Engineer: The target is a bacterial cupin fold metalloprotein of the WbuC family. The site of interest spans several strands and the loops around them.

The target sequence is: MREILAQPANHILLTTVNLDSKPHRQLLTDSLFLEVLQKANASPRKRANHNFHELSEVYQRFLNVLTRDTYVQAHRHKFPPKPETFLALKGDLGFILFNDDGSIQETHYLSSQGPVYGIDIVPGVFHTLVCLSENAICFEGKSGPYEPTTDKDFASWAPAETDPNRNEYLDKLRKLF

The starting design, a 63-residue minibinder, is: MSFDTPDEGKMRLAELIQLIDKGRDRGDAARVAALLQEFNEVLQYLKDNFGADPEEVYSEFEK

Here is the predicted structure of the unmutated complex.
Amino acid sequence: MREILAQPANHILLTTVNLDSKPHRQLLTDSLFLEVLQKANASPRKRANHNFHELSEVYQRFLNVLTRDTYVQAHRHKFPPKPETFLALKGDLGFILFNDDGSIQETHYLSSQGPVYGIDIVPGVFHTLVCLSENAICFEGKSGPYEPTTDKDFASWAPAETDPNRNEYLDKLRKLF
Amino acid sequence: MSFDTPDEGKMRLAELIQLIDKGRDRGDAARVAALLQEFNEVLQYLKDNFGADPEEVYSEFEK
Repeated sequence: MREILAQPANHILLTTVNLDSKPHRQLLTDSLFLEVLQKANASPRKRANHNFHELSEVYQRFLNVLTRDTYVQAHRHKFPPKPETFLALKGDLGFILFNDDGSIQETHYLSSQGPVYGIDIVPGVFHTLVCLSENAICFEGKSGPYEPTTDKDFASWAPAETDPNRNEYLDKLRKLF
Repeated sequence: MSFDTPDEGKMRLAELIQLIDKGRDRGDAARVAALLQEFNEVLQYLKDNFGADPEEVYSEFEK
């Protein structure tokens, strides 16, 4: 039994959600953004997210907070396939799509000020994002449920989050913008 | 195993997620099984010693 994940508790249609324990709406506010920015800055990983969902839900939607020190290893969602949407809510983000061999396929400058506010990607595309402002907040939507040991198929050609060369690689990616 | 802070344990979990992925890519089932066992032990340690809710800990790795 997976006491860590509440599957099959799961899984879960809106009809299984206890509405008394979950607010019927949650607003995205400046005070929420400040709270999650403080969490990201205090984090050893220099990132934080704020989930509106329980991990068992079929629609995962959350705020993702990055700093300039945040490194997200290039990855894809292949098994299971997960389409994703990213919207820049605060600051600026460099969004990078890779070919399977690690070469750059596309770069997109996303900004809360526009003219490109976000990106929607199909499953199976290697991607990452880098923070171009001091801090950035994006909204992310993807399919669930979420399981941390299977969620991402990490790119073998990119350094792992714990690799001492990660910061050099992060700098190279940021310089594409 | 022991950790002085919840953050030390969470950093080990982040490392384990990467190692598990690499073990799967290499087809090393024995190493993956050992790494998954350690992952669960770290989560249990964080729950027992710091009161960390496993679902909240899990959610920190979503991106």

Analyst: All the structures and binding effects here are computed, and would need experiments to confirm them.

Engineer: The first step is A14L in the binder's first helix. The starting design has no reliable placement, so the alanine's contacts are unknown. What's your best estimate: does this strengthen, weaken or preserve binding?

Analyst: Strengthens it greatly, by this estimate. L14 rests against target R45, and the larger nonpolar side chain probably supplies packing that alanine cannot. This becomes the current lead, on which each step builds until something beats it.

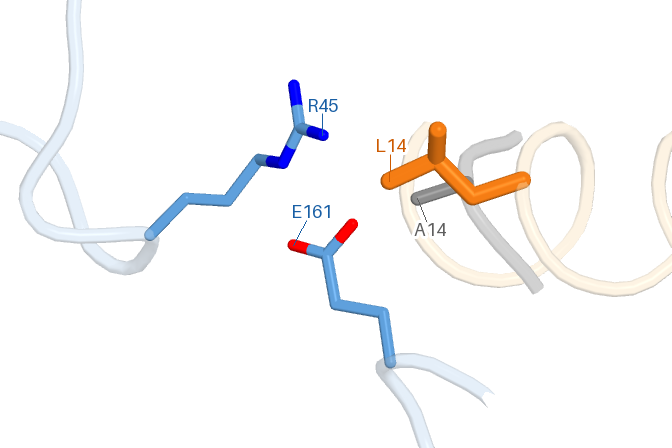
A14L is shown with target R45 and E161, with the old side chain gray, the new one orange and target residues blue. Each close-up shows one of several predicted models, with close polar atoms joined by dashes; the text counts only contacts that most of the models share.

Engineer: I'm worried Y58A with E62Q might wreck binding. Binder Y58, in the third helix, touches target L55 and P148. Binder E62, in the tail, hydrogen-bonds to target N51 and H53 and lies against F62, K142 and Y146. Should I be?

Analyst: No, the pair seems to leave predicted binding alone, so the current lead stays. A58 loses the tyrosine's packing but makes a backbone hydrogen bond to target Y146. Q62 keeps the bonds to target N51 and H53 and adds one to Q60. Losses and gains may balance, or both replacements may be harmless.

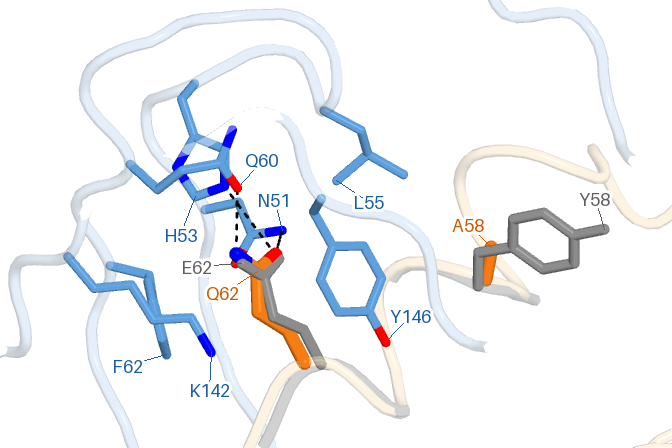
E62Q and Y58A are shown with target N51, H53, L55, Q60, F62, K142 and Y146.

Engineer: Does Y58I alone, replacing that same ring against target L55 and P148, weaken or strengthen the association?

Analyst: Neither, in the prediction, and it isn't kept. Isoleucine touches both residues too, which suggests this contact doesn't require an aromatic ring.

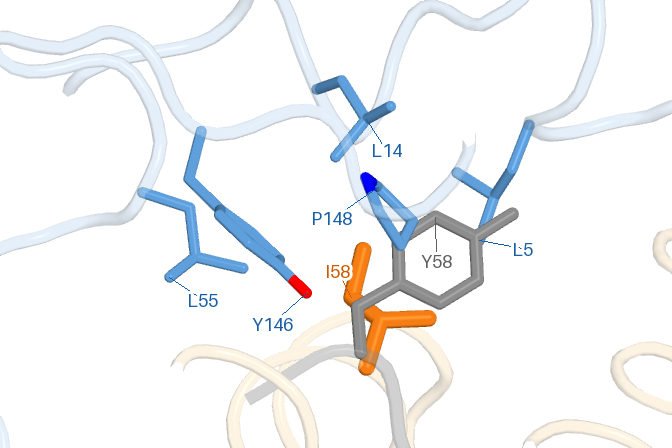
Y58I is shown with target residues including L55, Y146 and P148.

Engineer: Binder L14 rests on target R45. What would you expect from L14S?

Analyst: Expect much weaker binding. The binder no longer has a dependable modelled position, so leucine stays. Serine and alanine are both small and both fare badly, so this spot probably needs nonpolar bulk.

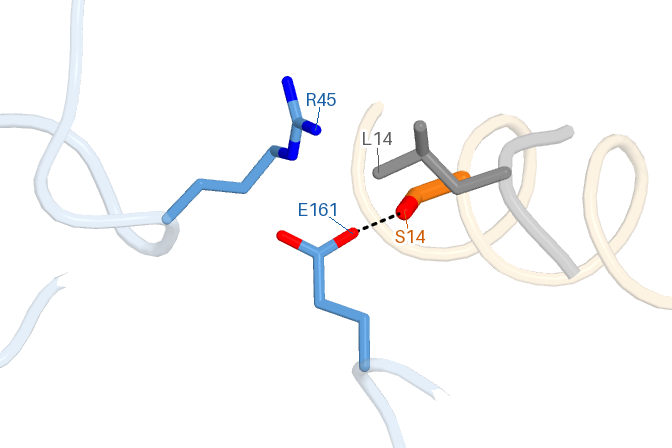
L14S is shown with target R45 and E161.

Engineer: Would E62K hurt how the binder sticks? It replaces the glutamate bonded to target N51 and H53.

Analyst: Yes, it's predicted to hurt badly, and it is dropped. Lysine loses those bonds and the surrounding packing, retaining only a backbone bond to target K152. Unlike glutamate or glutamine, its side chain cannot accept hydrogen bonds, and its charge may be unwelcome near target K142.

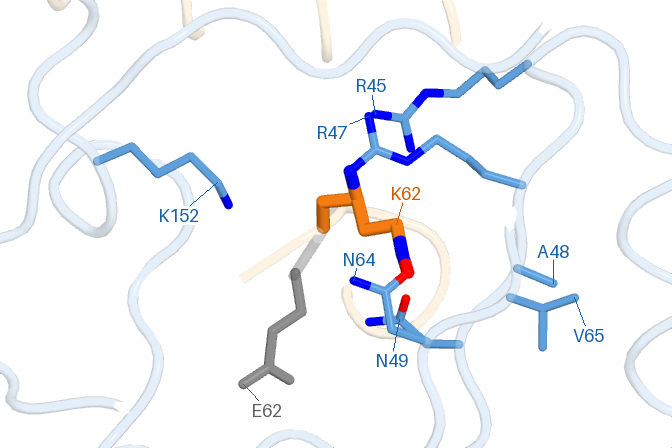
E62K is shown with target residues including R47, N49, N64 and K152.

Engineer: Back to the tyrosine on target L55 and P148. Does Y58K make this a weaker binder?

Analyst: No, a stronger one by prediction, and it becomes the current lead. K58 keeps the contact with target P148. Binder L14, F39 and S59 gain contacts, but they also do with isoleucine, so those hardly explain it. My inference is that a positive charge suits the neighborhood of target E147.

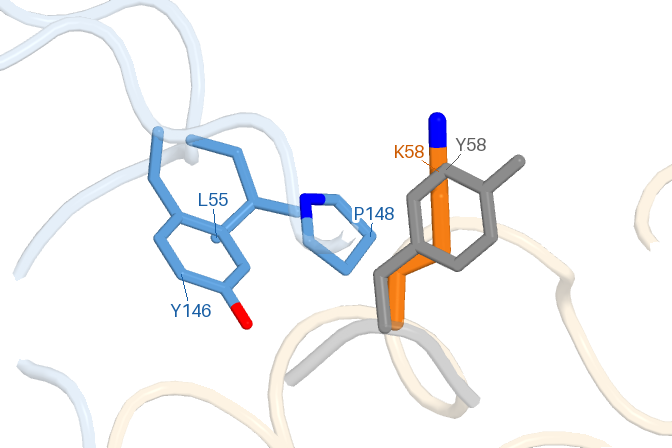
Y58K is shown with target L55, Y146 and P148.

Engineer: Next come E56I and F61N in the third helix. E56 has no lasting target contact, while F61 bonds through its backbone to target Y146 and K152. Could you estimate whether the pair strengthens, weakens or preserves binding?

Analyst: Weakens it greatly, by this estimate, so neither is kept. I56 still has no regular partner and N61 retains both bonds, so the contacts don't explain the loss. The helix may be less well supported, but neither replacement can be singled out.

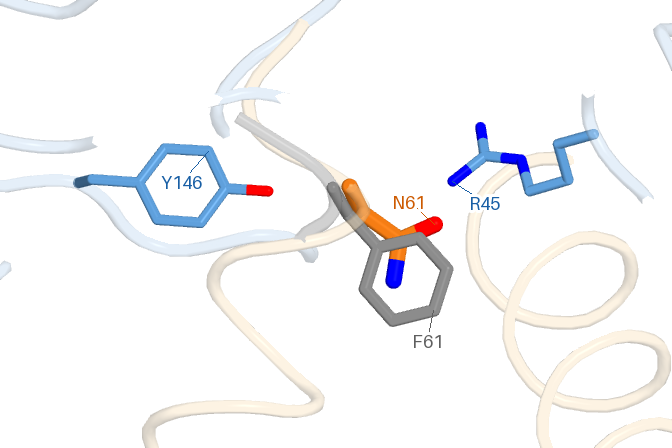
F61N is shown with target R45 and Y146.

Engineer: In the first helix, I17 touches target P148 and F154. D21 bonds to the backbone of target F154 and sits near the like charge of D153. Should I worry about I17N with D21M?

Analyst: Yes, binding is predicted to worsen, and the current lead stands. N17 bonds to the backbone of target P148, while M21 lies against D153 and F154. Losing the isoleucine's packing or the aspartate's hydrogen bond may outweigh any relief from repulsion.

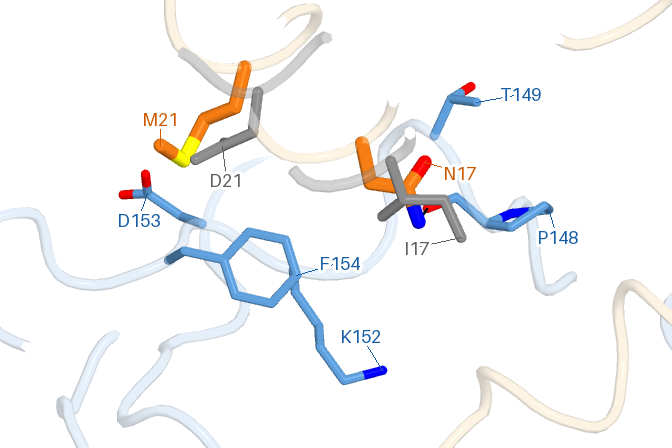
D21M and I17N are shown with target P148, T149, K152, D153 and F154.

Engineer: Binder S59 touches target L55 and makes a backbone bond to N49. Does S59N weaken or strengthen the association?

Analyst: Weakens it, as modelled, so serine stays. N59 keeps the backbone bond and adds a hydrogen bond to target N51, but leaves L55. The extra bond may not repay the cost of fitting a larger polar group there.

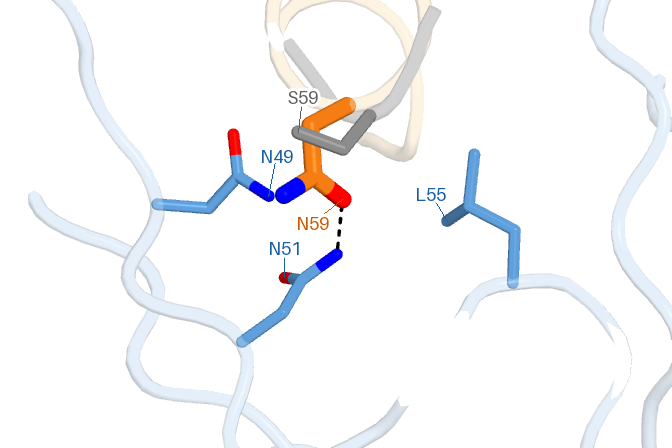
S59N is shown with target N49, N51 and L55.

Engineer: What would you expect from Q18I with K63I? Binder Q18 touches target F154. The terminal K63 forms a salt bridge with target E140, contacts F62, N64 and F86, and makes a backbone bond to R47.

Analyst: Expect stronger binding, probably, and both enter the current lead. I18 meets target A160 and T162. I63 nestles against target R47, N64 and V72, taking over backbone bonds to K142 and K152 from binder E62. Nonpolar packing plausibly outweighs the lost salt bridge, though either replacement could be responsible.

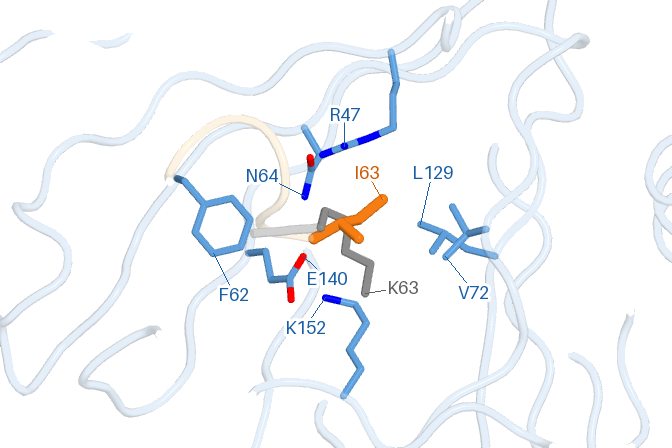
K63I is shown with target residues including R47, N64, V72, E140 and K152.

Engineer: Binder E55, in the third helix, only grazes target L55. Would E55M hurt?

Analyst: No, likely no real effect on predicted binding, and it isn't kept. Methionine settles against target L55, and binder K58 forms a salt bridge with target E147. Apparently added contacts don't always bring a benefit.

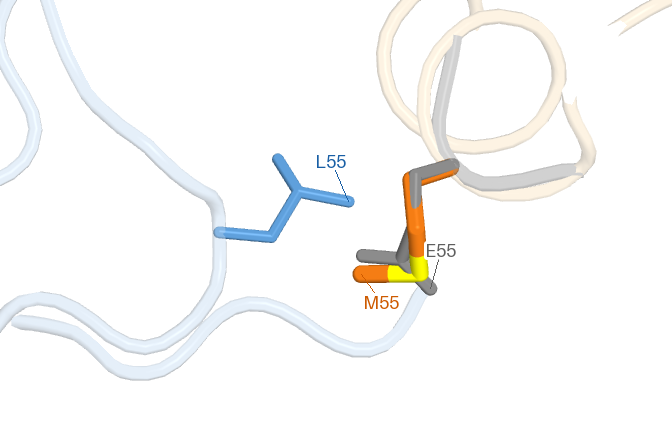
E55M is shown with target L55.

Engineer: Binder I63 sits against target R47, N64 and V72. Does I63F make this a weaker binder?

Analyst: No, computed binding is about unchanged, so isoleucine stays. The ring keeps those contacts and also reaches target L66 and L129. The pocket seems to accommodate extra bulk without rewarding it.

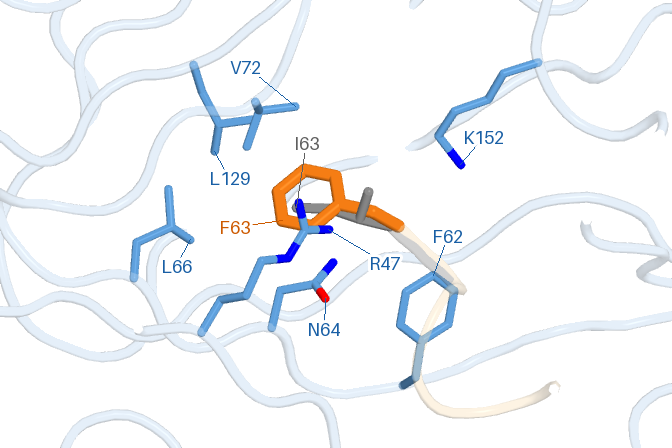
I63F is shown with target residues including R47, N64, L66, V72 and L129.

Engineer: Binder I20, in the first helix, touches target T149. What's your best estimate for I20L?

Analyst: It preserves binding, by this estimate, and the current lead holds. Leucine touches the same threonine, and binder R24 picks up target T150. These similar side chains look interchangeable here.

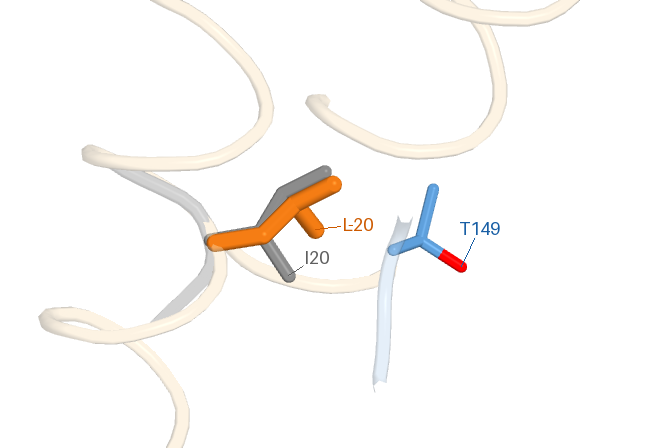
I20L is shown with target T149.

Engineer: I'm worried about D25K with E55D. Binder D25, in the first helix, lies near the negative target D153, and binder E55 just brushes target L55. Should I be?

Analyst: No, the pair is predicted to enhance binding, and both join the current lead. K25 forms a salt bridge with target D153 and bonds to the backbone of F154. D55 contacts target L55, and binder K58 pairs with target E147. Turning repulsion into attraction is a plausible reason, but this step doesn't isolate it.

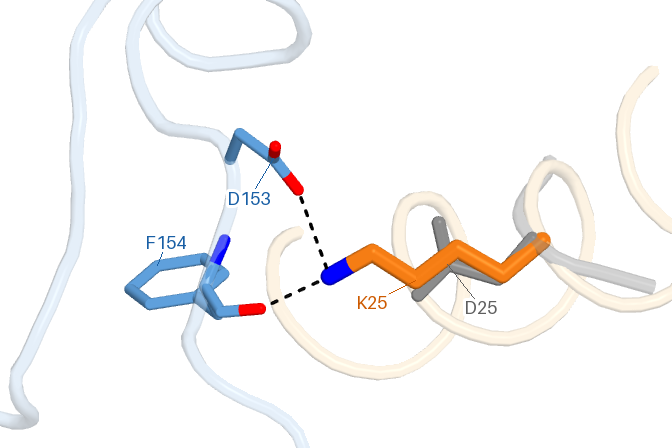
D25K is shown with target D153 and F154.

Engineer: Binder I18 touches target A160 and T162, and F39, in the second helix, touches target P148 and T149. Does I18Y with F39Y weaken or strengthen the association?

Analyst: Neither, as computed, so they aren't carried forward. Y18 contacts target Q73, F154 and A160, while Y39 retains only T149. The exchange of contacts may roughly even out.

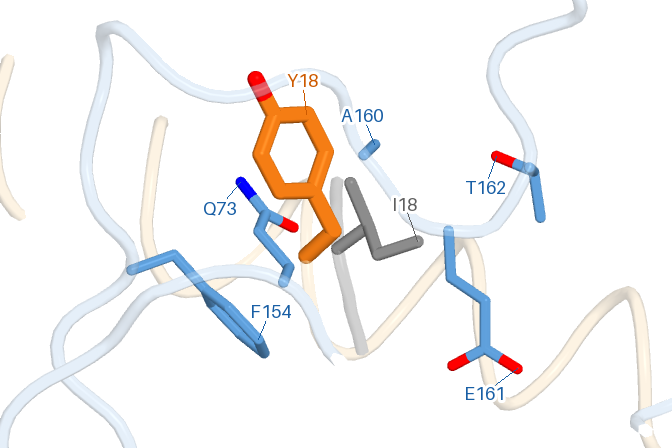
I18Y is shown with target Q73, F154, A160, E161 and T162.

Engineer: What would you expect from E62Q alone? The glutamate still bonds to target N51 and H53, and its backbone now bonds to R47, N64 and Y146.

Analyst: Expect roughly unchanged binding, so glutamate stays. Glutamine holds target N51 and H53 and adds Q60, though the backbone bonds to R47 and N64 go. Accepting hydrogen bonds appears to matter more than carrying a negative charge.

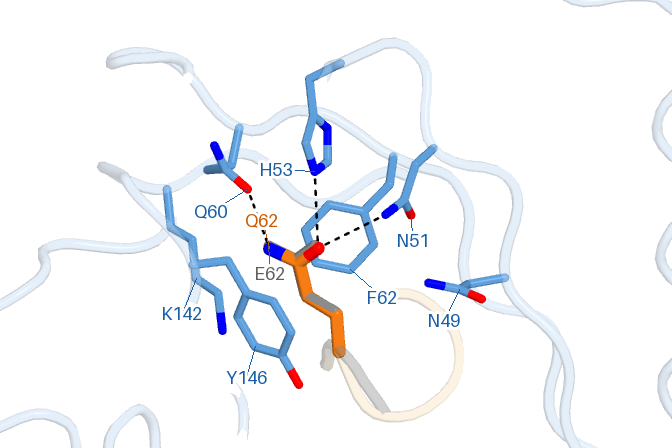
E62Q is shown with target residues including N51, H53, Q60, K142 and Y146.

Engineer: Binder M11, in the first helix, lies against target P44 and R45. Would M11L hurt?

Analyst: No, the prediction shows no real effect, and methionine stays. Leucine makes no persistent target contact, suggesting that this packing contributes little.

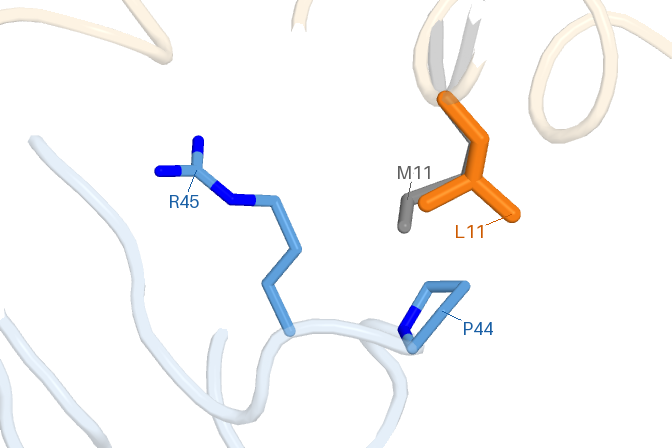
M11L is shown with target P44 and R45.

Engineer: Binder S2, in the opening loop, has no regular partner on the target. Does S2T make this a weaker binder?

Analyst: No, predicted binding is essentially unchanged, and it isn't kept. Threonine finds no partner either, probably because it sits away from the interface.

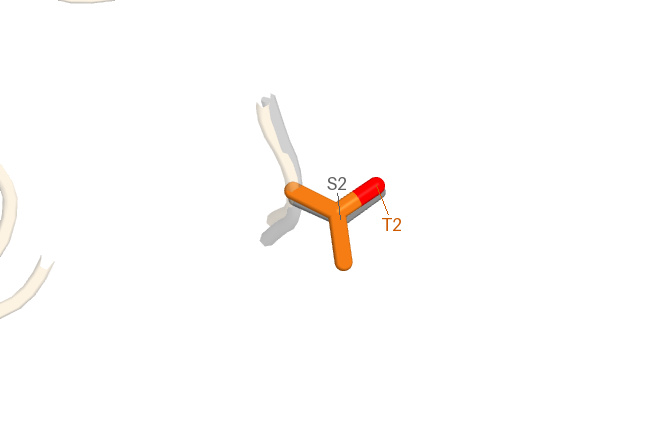
S2T is shown with no target residue close enough to be drawn.

Engineer: Which design comes out best overall?

Analyst: The one carrying A14L, Q18I, D25K, E55D, Y58K and K63I. It is predicted to bind far better than the start, with a confidently modelled interface.

Its sequence is: MSFDTPDEGKMRLLELIILIDKGRKRGDAARVAALLQEFNEVLQYLKDNFGADPDEVKSEFEI

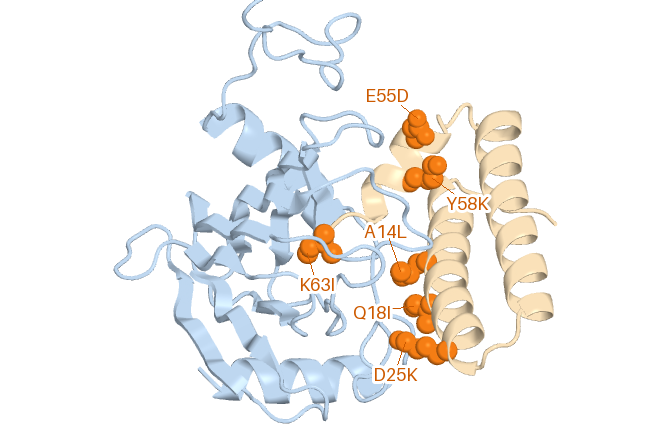
The final complex is shown with the target pale blue, the binder pale orange and the side chains that differ from the start as orange spheres.

Engineer: So what does this target want from a binder?

Analyst: The predictions favor a first helix that packs along the target's loops and a tail that reaches its strands. The clearest preferences are a bulky nonpolar residue such as leucine at binder position 14, against target R45; glutamate or glutamine at 62, bonding to target N51 and H53; and lysine at 58, near target E147 and P148.

With support only from paired replacements, they also favor hydrophobic side chains at binder positions 18 and 63, and lysine at 25, facing target D153, together with aspartate at 55. Binder positions 2, 11 and 20 tolerate conservative changes.

They disfavor a small residue at binder position 14, lysine at 62, asparagine at 59, and the pairs I17N with D21M and E56I with F61N.